The target was large ribosomal subunit protein uL29 from an Acidobacteriota bacterium.

Target sequence: MNKMKAEKVREMKAEDILDDINTLEKELMHLRMENRIGTAENPLEIRHKRRTIARMKTILGELERKQGE

Starting antibody Fv, numbered sequentially along each chain: VH: QVQLQESGPGLVKPSETLSLTCTVSGGSLNSERDAWGWIRQPPGKGLEWIGSIDSSGSTNYNPSLKSRVTISVDTSKNQFSLKMNSMTAADTAVYYCARIALIRDYSVGVWRLSSPRYWGQGTLVTVSS VL: QSALTQPPSVSGAPGQRVAISCTGSSANIDPGSDFHWYQQLPRTAPKLLIYGDKNRFSGVPDRFSGSQSGTSASLVITGLQPEDEADYFCQSTDLSLNALVFGTGTKVTVL

The predicted pose of the binder on its target:
Amino acid sequence: MNKMKAEKVREMKAEDILDDINTLEKELMHLRMENRIGTAENPLEIRHKRRTIARMKTILGELERKQGE
Amino acid sequence: QVQLQESGPGLVKPSETLSLTCTVSGGSLNSERDAWGWIRQPPGKGLEWIGSIDSSGSTNYNPSLKSRVTISVDTSKNQFSLKMNSMTAADTAVYYCARIALIRDYSVGVWRLSSPRYWGQGTLVTVSS
Amino acid sequence: QSALTQPPSVSGAPGQRVAISCTGSSANIDPGSDFHWYQQLPRTAPKLLIYGDKNRFSGVPDRFSGSQSGTSASLVITGLQPEDEADYFCQSTDLSLNALVFGTGTKVTVL
Repeated sequence: MNKMKAEKVREMKAEDILDDINTLEKELMHLRMENRIGTAENPLEIRHKRRTIARMKTILGELERKQGE
Repeated sequence: QVQLQESGPGLVKPSETLSLTCTVSGGSLNSERDAWGWIRQPPGKGLEWIGSIDSSGSTNYNPSLKSRVTISVDTSKNQFSLKMNSMTAADTAVYYCARIALIRDYSVGVWRLSSPRYWGQGTLVTVSS
Repeated sequence: QSALTQPPSVSGAPGQRVAISCTGSSANIDPGSDFHWYQQLPRTAPKLLIYGDKNRFSGVPDRFSGSQSGTSASLVITGLQPEDEADYFCQSTDLSLNALVFGTGTKVTVL
């Protein structure tokens, strides 16, 4: 459920969010390459990863603004 | 801030078991995003990961050492430990404990080891008769 | 056992730029693996500098930067300072084994 995932991300340290984003972006790049050569197993996985990255970037921006005061 | 401190004997006889303890202060062993592990460095040489234990009690070991390594946790003392059987001269090294960040693999829904972010100061273990 | 390959040494004068390469094997380094970098001063524990390829850990000066391309990574030190003289290690994860893999290490000498 997306609500539960956002709450978990808000509990994370900024370093962990950055690390997860970097890994997810690499996984997404790999999945997009597999889809282009016809080996992708789950196209909804690409959409799910994209949404997760966007959520994490949004929450990271919130945390950085609070630190910037 | 998290601090880690190794303790244990500096000298071990060949064929005997090494037993080391890492005491953690300034943090808890309970985070699902952390594993607690051991890394060693022979004098003048590189780093070798030995193994780790996560908050669920699951262990992961270097395959080359797995048969003789056990890592455990004592949450009441906020400590984790290394036992390594059948020590030889090749096991002489500085032994570090570390807090290792875990990263989520969202494709499979599992945790994977990422980076040792906090290290103890290290303890030299010499294997000699 | 696989290790990440680094040059044994690099050197530079104060104020200059040095770069350290870290080369993985495609057999052991998955495209999704991140690279991390550590500084080790003599007789001390390694200290995390860069995590997730490019992110500086807390307290690390911005003259340290990291990047990644394919199965390889690079650490760059700009404005080289005498206190940067140390050993530097890269590290990644073999995702199939869930095992940490360290680089061979690079000694940085400040001339």

All structures and effects described here were predicted by a structural model and remain unverified by measurement.

The first design carried VL D34Q, in CDR-L1. The starting Fv, which served as the working design, could not be placed reliably on the target, so the contacts of D34 were unknown. Predicted affinity class for VL D34Q: unaltered. The variant did settle into a pose, with Q34 hydrogen bonding to target N22 and T23 and lying against N22 and K26. A neutral amide suited these polar neighbors, but the contacts brought no clear gain, and the edit was not kept.

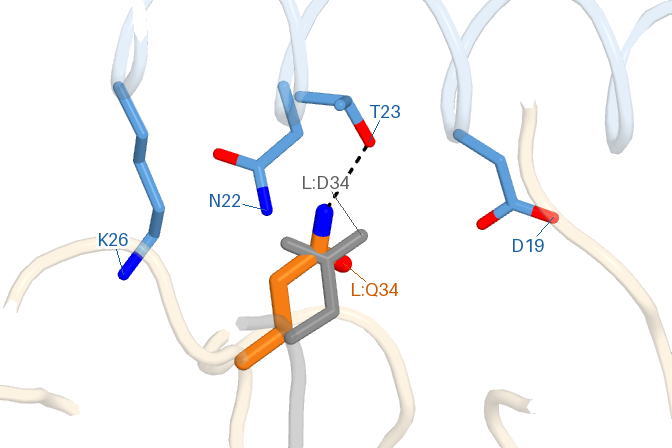
VL D34Q near target D19, N22, T23 and K26, with the old side chain in gray, the new one in orange and target residues in blue. Only one of the repeated predictions is pictured each time, with dashes for its possible hydrogen bonds; a bond that most other predictions lack is treated as absent in the text.

VH R117H replaced an arginine in CDR-H3, whose partners were likewise unknown. In the prediction, the change seemed to hurt. The variant also lacked a dependable pose, so no contact explained the result. Histidine is shorter than arginine and mostly uncharged, which may have been a drawback against an acidic stretch of the target. R117 stayed.

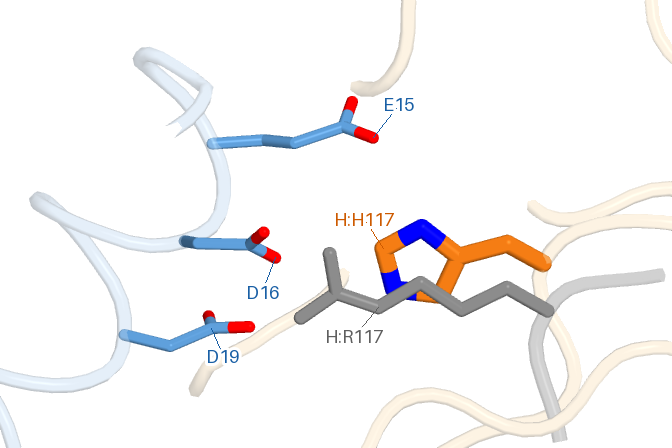
VH R117H with target E15, D16 and D19.

VH R104L + VL D34F + VL D53N removed charges from CDR-H3, CDR-L1 and CDR-L2, at positions with no established contacts. With this variant, binding was expected to decrease relative to the working design. Its position on the target remained uncertain, and the loss could not be assigned to any one edit. The set was dropped.

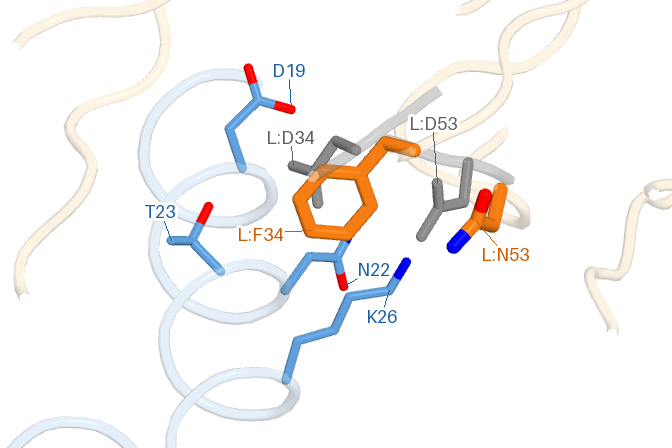
VL D34F and VL D53N with target D19, N22, T23 and K26.

VH Y106F took the hydroxyl off a CDR-H3 tyrosine whose surroundings were still undefined. Predicted affinity class for VH Y106F: greatly improved. The Fv now docked along a target helix, with the F106 ring against D20, T23, L24 and E27 and its backbone hydrogen bonded to E27. The leucine and the carbon portions of the polar side chains offered a nonpolar seat, where a hydroxyl had probably been costly to bury. This variant became the working design.

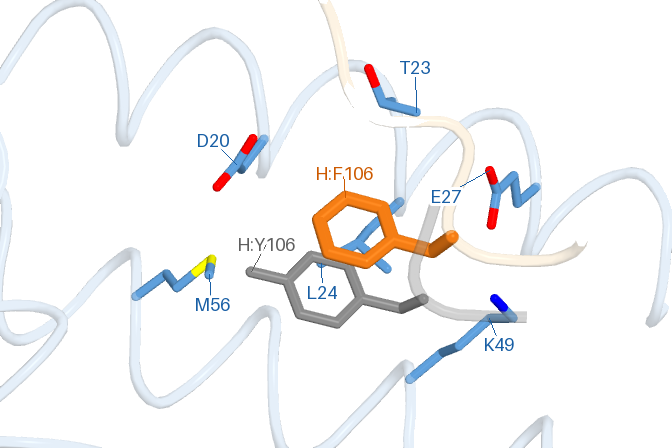
VH Y106F among target D20, T23, L24, E27, K49 and M56.

The next design was VH D105F + VH F106W + VL N28S. In CDR-H3, D105 had sat close to the like charge of target E27, and F106 had occupied its seat by L24. N28, in CDR-L1, had made no lasting contact. The combined change seemed to hurt predicted binding badly, and the pose was no longer reliable. Tryptophan may have been too large for the seat, or the adjacent phenylalanine may have reshaped the loop, but the edits were not tested separately. Any benefit from removing the repulsion at D105 was hidden, and none was kept.

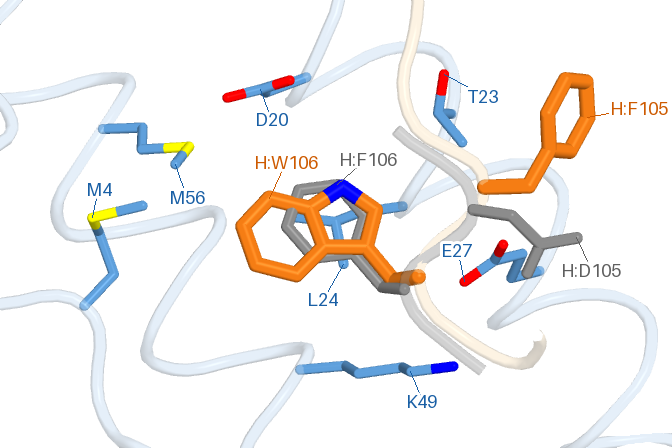
VH F106W and VH D105F with target M4, D20, T23, L24, E27, K49 and M56.

VH R33G removed a CDR-H1 side chain that had rested against target D16 and formed salt bridges with D16 and D20. Binding was expected to fall far below that of the working design. The model could no longer place the Fv with confidence. The two aspartates lay one helical turn apart, within reach of a single arginine, and glycine offered them neither charge nor surface. Added loop flexibility may also have contributed. R33 was retained.

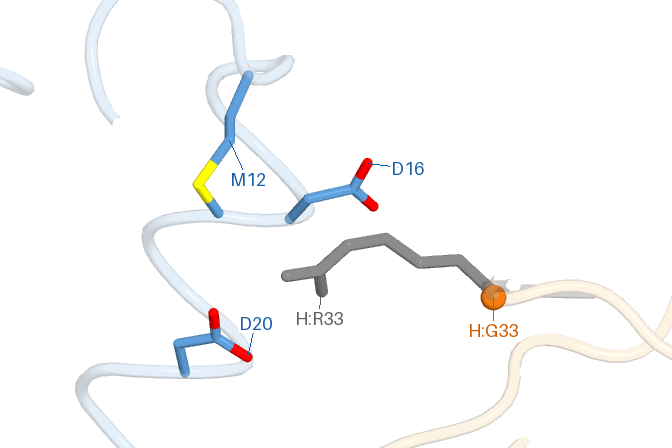
VH R33G, overlaid on the earlier design's pose, with target M12, D16 and D20.

VL G52K added a long, positive side chain in CDR-L2, where the glycine had only grazed target N22. Predicted affinity class for VL G52K: essentially unaltered. K52 hydrogen bonded to target T23 and to the backbone of D19. Elsewhere, VH F106 reached target M4, VH S107 gained hydrogen bonds to target E45 and K49, and VH R99 moved clear of the like charge of target K13. Against this, VH I103 lost its contact with target D19, and S107 lost its backbone bond to E27. The gains and losses apparently cancelled, and the edit was set aside.

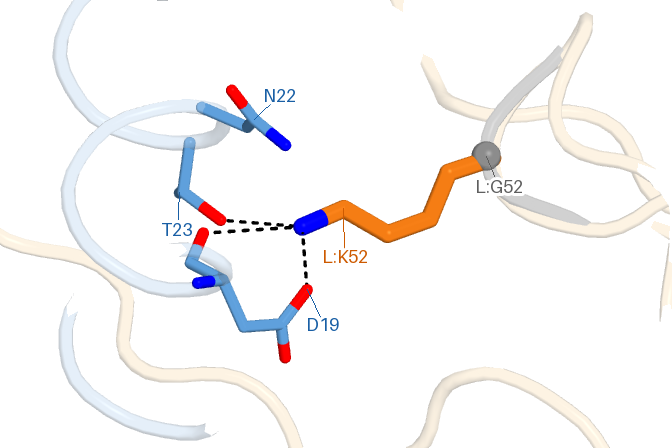
VL G52K with target D19, N22 and T23, the old binder overlaid on the new pose.

VH I103K put a charge on a CDR-H3 position where isoleucine had leaned against target D19. The change seemed to hurt predicted binding severely. K103 still touched D19 and also contacted and hydrogen bonded to target T23, but it formed no salt bridge. VH F106 lost T23, and VH S107 lost its hydrogen bonds to target E27. New contacts from VH R104, F106 and S107 to target N2, M4 and K49, respectively, did not compensate. The lysine probably disturbed the loop's fit while paying to bury an unpaired charge. The edit was discarded.

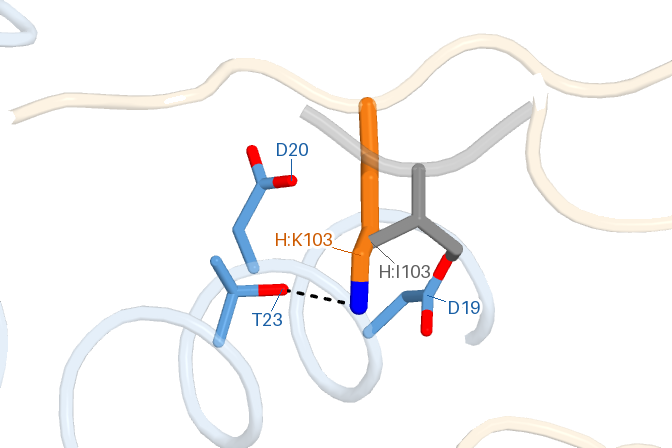
VH I103K with target D19, D20 and T23.

VH R117W replaced an arginine that, in the working design, formed salt bridges with target E15 and D19. Binding was expected to drop sharply, and no trustworthy pose remained. A bulky, neutral ring could not pair with these carboxylates. Together with the earlier histidine result, this suggested that the position needed a positive charge with a long reach. R117 stayed.

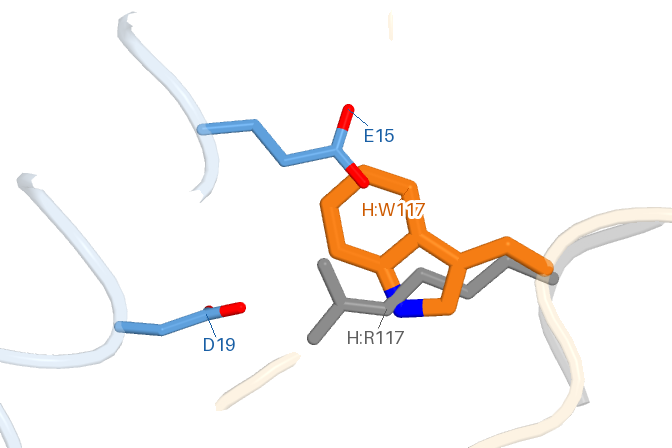
VH R117W, overlaid on the earlier design's pose, with target E15 and D19.

In VH R104I + VH S115T + VL N55T, all the incoming side chains were beta-branched. In CDR-H3, R104 had only brushed target D20, T23 and E27, and S115 had had no stable partner. N55, in CDR-L2, had lain against target L18. Predicted affinity class for the combination: strongly compromised. The docking became uncertain. Lost charge, altered loop shape or loss of the L18 contact could each have contributed, and the set was not carried forward.

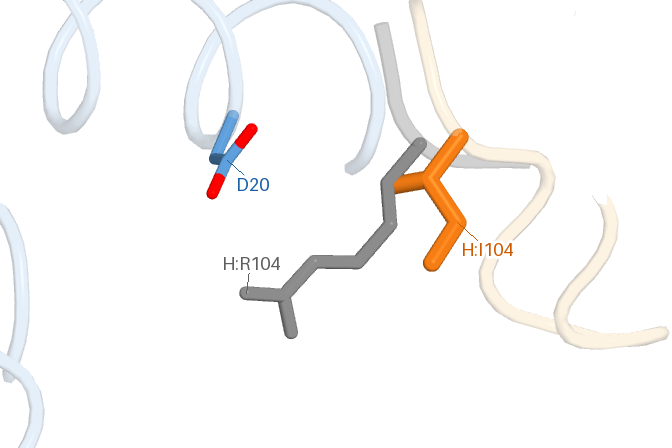
VH R104I with target D20.

VH Y118L changed a residue at the end of CDR-H3 that had made only marginal contact with target E15. The change seemed to do nothing to predicted binding. L118 had no steady partner, and VH R99 no longer sat close to target K13. The position was probably too peripheral for its aromatic ring to matter, and Y118 was left in place.

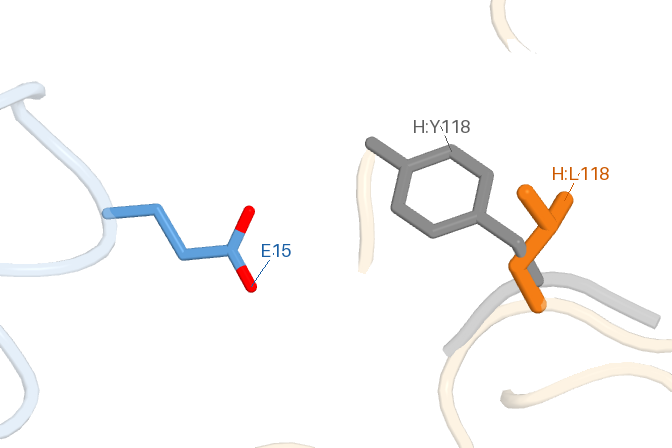
VH Y118L with target E15.

VH R104N altered only the arginine that had skimmed target D20, T23 and E27. Binding was expected to decrease steeply relative to the working design, and the variant had no well-defined pose. Such faint contacts did not explain so large a loss. Asparagine may have favored a different conformation of CDR-H3, or the arginine may have supplied longer-range attraction in this background. The edit was not kept.

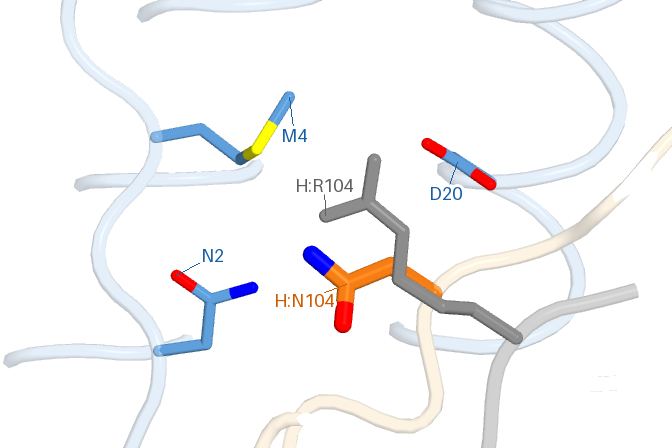
VH R104N with target N2, M4 and D20.

VH S107L + VH R117P + VL Y51R followed. S107, in CDR-H3, had hydrogen bonded to target E27 through both backbone and side chain, and R117 had paired with target E15 and D19. The framework residue Y51 had lightly touched target E15, L18 and D19. Predicted affinity class for the combination: compromised. L107 rested against E27 without hydrogen bonds, P117 made no lasting contact, and R51 formed a salt bridge with D19. The new arginine may have partly stood in for R117, but apparently did not cover the combined losses. The working design was unchanged.

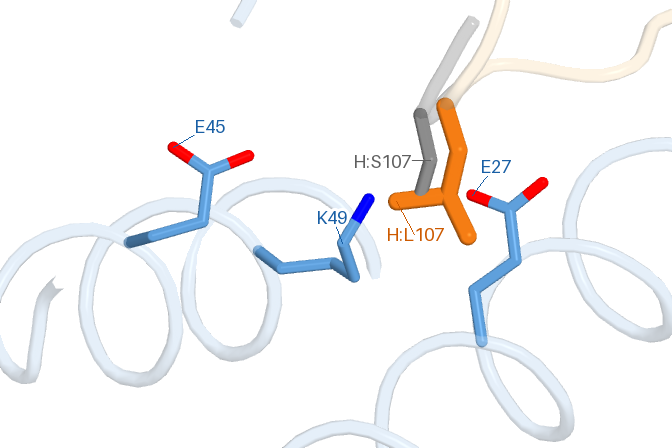
VH S107L with target E27, E45 and K49.

VL Y51I changed that same framework tyrosine, at the fringe of target E15, L18 and D19. The change seemed to make no real difference to predicted binding. I51 did not engage the target consistently, which suggested that the tyrosine's glancing contacts had been worth little. The edit was not adopted.

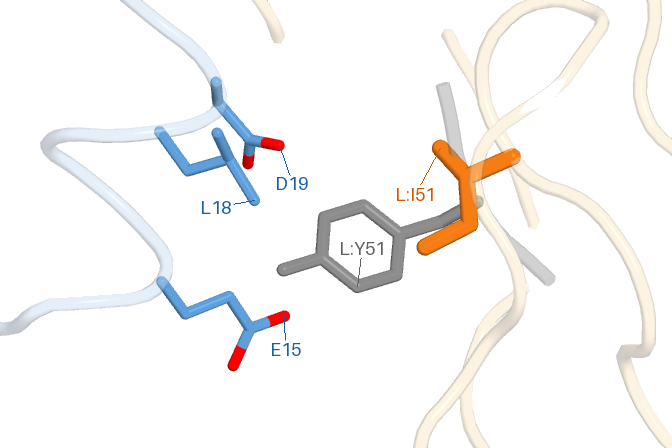
VL Y51I with target E15, L18 and D19.

VL D34F, this time alone, replaced an aspartate that formed a salt bridge with target K26 in the working design. Binding was expected to increase. F34 spread across target N22, T23 and K26. VH S107 gained hydrogen bonds to target E45 and K49 but lost its backbone bond to E27, and VH I103 drew back from target D19. A like-charge approach appeared between VH R104 and target K8, while the one between VH R99 and target K13 disappeared. Covering the helix surface and the lysine's carbon chain was probably worth more than an exposed salt bridge. The edit had earlier belonged to an unfavorable set, made before F106 was present, which had been a poor guide to its value here. This became the working design.

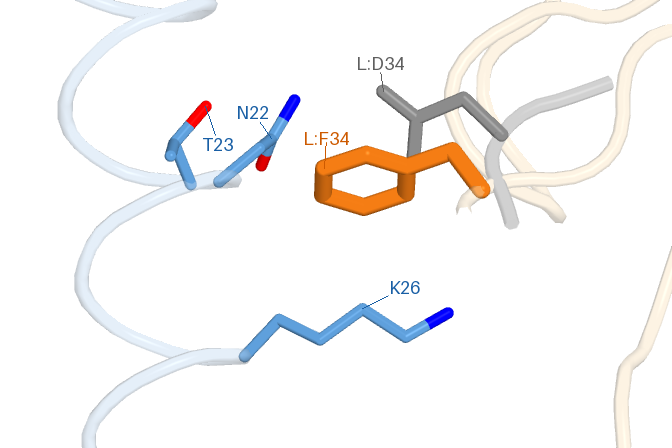
VL D34F with target N22, T23 and K26.

VH I103L + VH R104I + VL G32Y was built on that design. I103 had been just touching target T23, R104 had been near the like charge of target K8, and G32, in CDR-L1, had grazed target K26. Predicted affinity class for the combination: improved. L103 lay against target D19, I104 made light contact with D20, T23 and E27, and Y32 reached target H30. VH S107 lost its hydrogen bond to target K49. Added aromatic contact, a better fit at D19 and relief of the K8 repulsion were all plausible contributors, though none was isolated. The result also showed that R104 was dispensable in this setting. All three edits were kept.

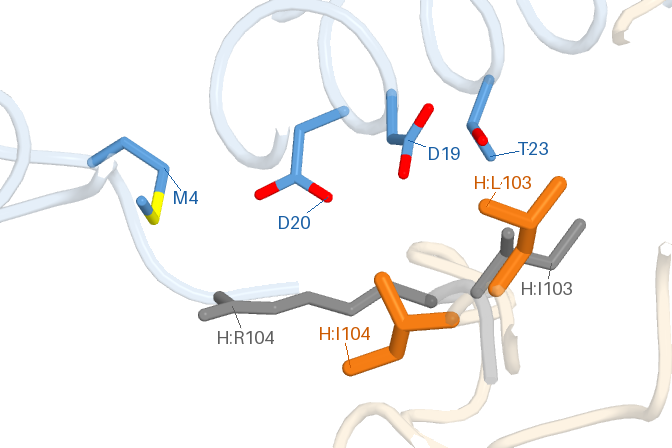
VH R104I and VH I103L with target M4, D19, D20 and T23.

That variant was the best overall, carrying VH I103L + VH R104I + VH Y106F + VL G32Y + VL D34F. Its predicted binding was far better than that of the starting Fv, although its modelled interface was only moderately confident.

Final sequence: VH: QVQLQESGPGLVKPSETLSLTCTVSGGSLNSERDAWGWIRQPPGKGLEWIGSIDSSGSTNYNPSLKSRVTISVDTSKNQFSLKMNSMTAADTAVYYCARIALLIDFSVGVWRLSSPRYWGQGTLVTVSS VL: QSALTQPPSVSGAPGQRVAISCTGSSANIDPYSFFHWYQQLPRTAPKLLIYGDKNRFSGVPDRFSGSQSGTSASLVITGLQPEDEADYFCQSTDLSLNALVFGTGTKVTVL

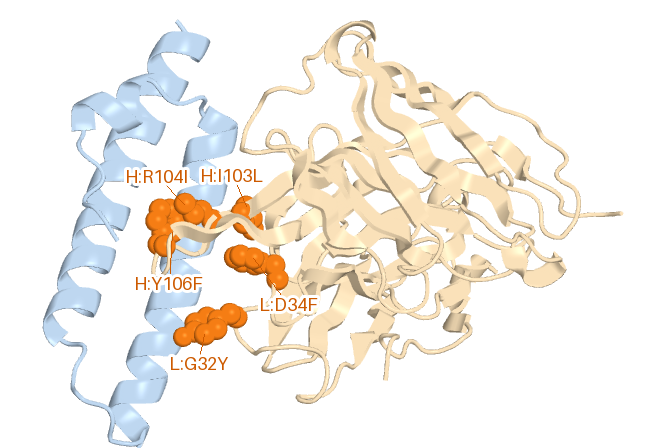
The final complex, with the target in pale blue, the binder in pale orange and the side chains that differ from the start as orange spheres.

Overall, the predictions favored a binder that matched the charges along one target helix and covered the surface between them with aromatic rings. The clearest gains came from phenylalanines: VH F106 over target D20, T23, L24 and E27, also reaching M1, and VL F34 over target N22, T23 and K26. The acidic end called for arginines, with VH R33 pairing with target D16 and D20 and VH R117 with D19. Target K26 took polar partners, namely a salt bridge from VL D53 and hydrogen bonds from VL Q68 and the backbone of VL S33. With less direct support, the models favored an aliphatic residue at VH 103, a serine at VH 107 bonding to target E45, and an aromatic at VL 32 beside target H30. VH D105 remained close to target E27, an unresolved repulsion.

The predictions argued against replacing either arginine, restoring the hydroxyl at VH 106, enlarging VH 105 and 106 together, and placing lysine at VH 103 or asparagine at VH 104. The single edits tried at VH 118, VL 51 and VL 52 offered little, and new hydrogen bonds alone did not signal stronger predicted binding.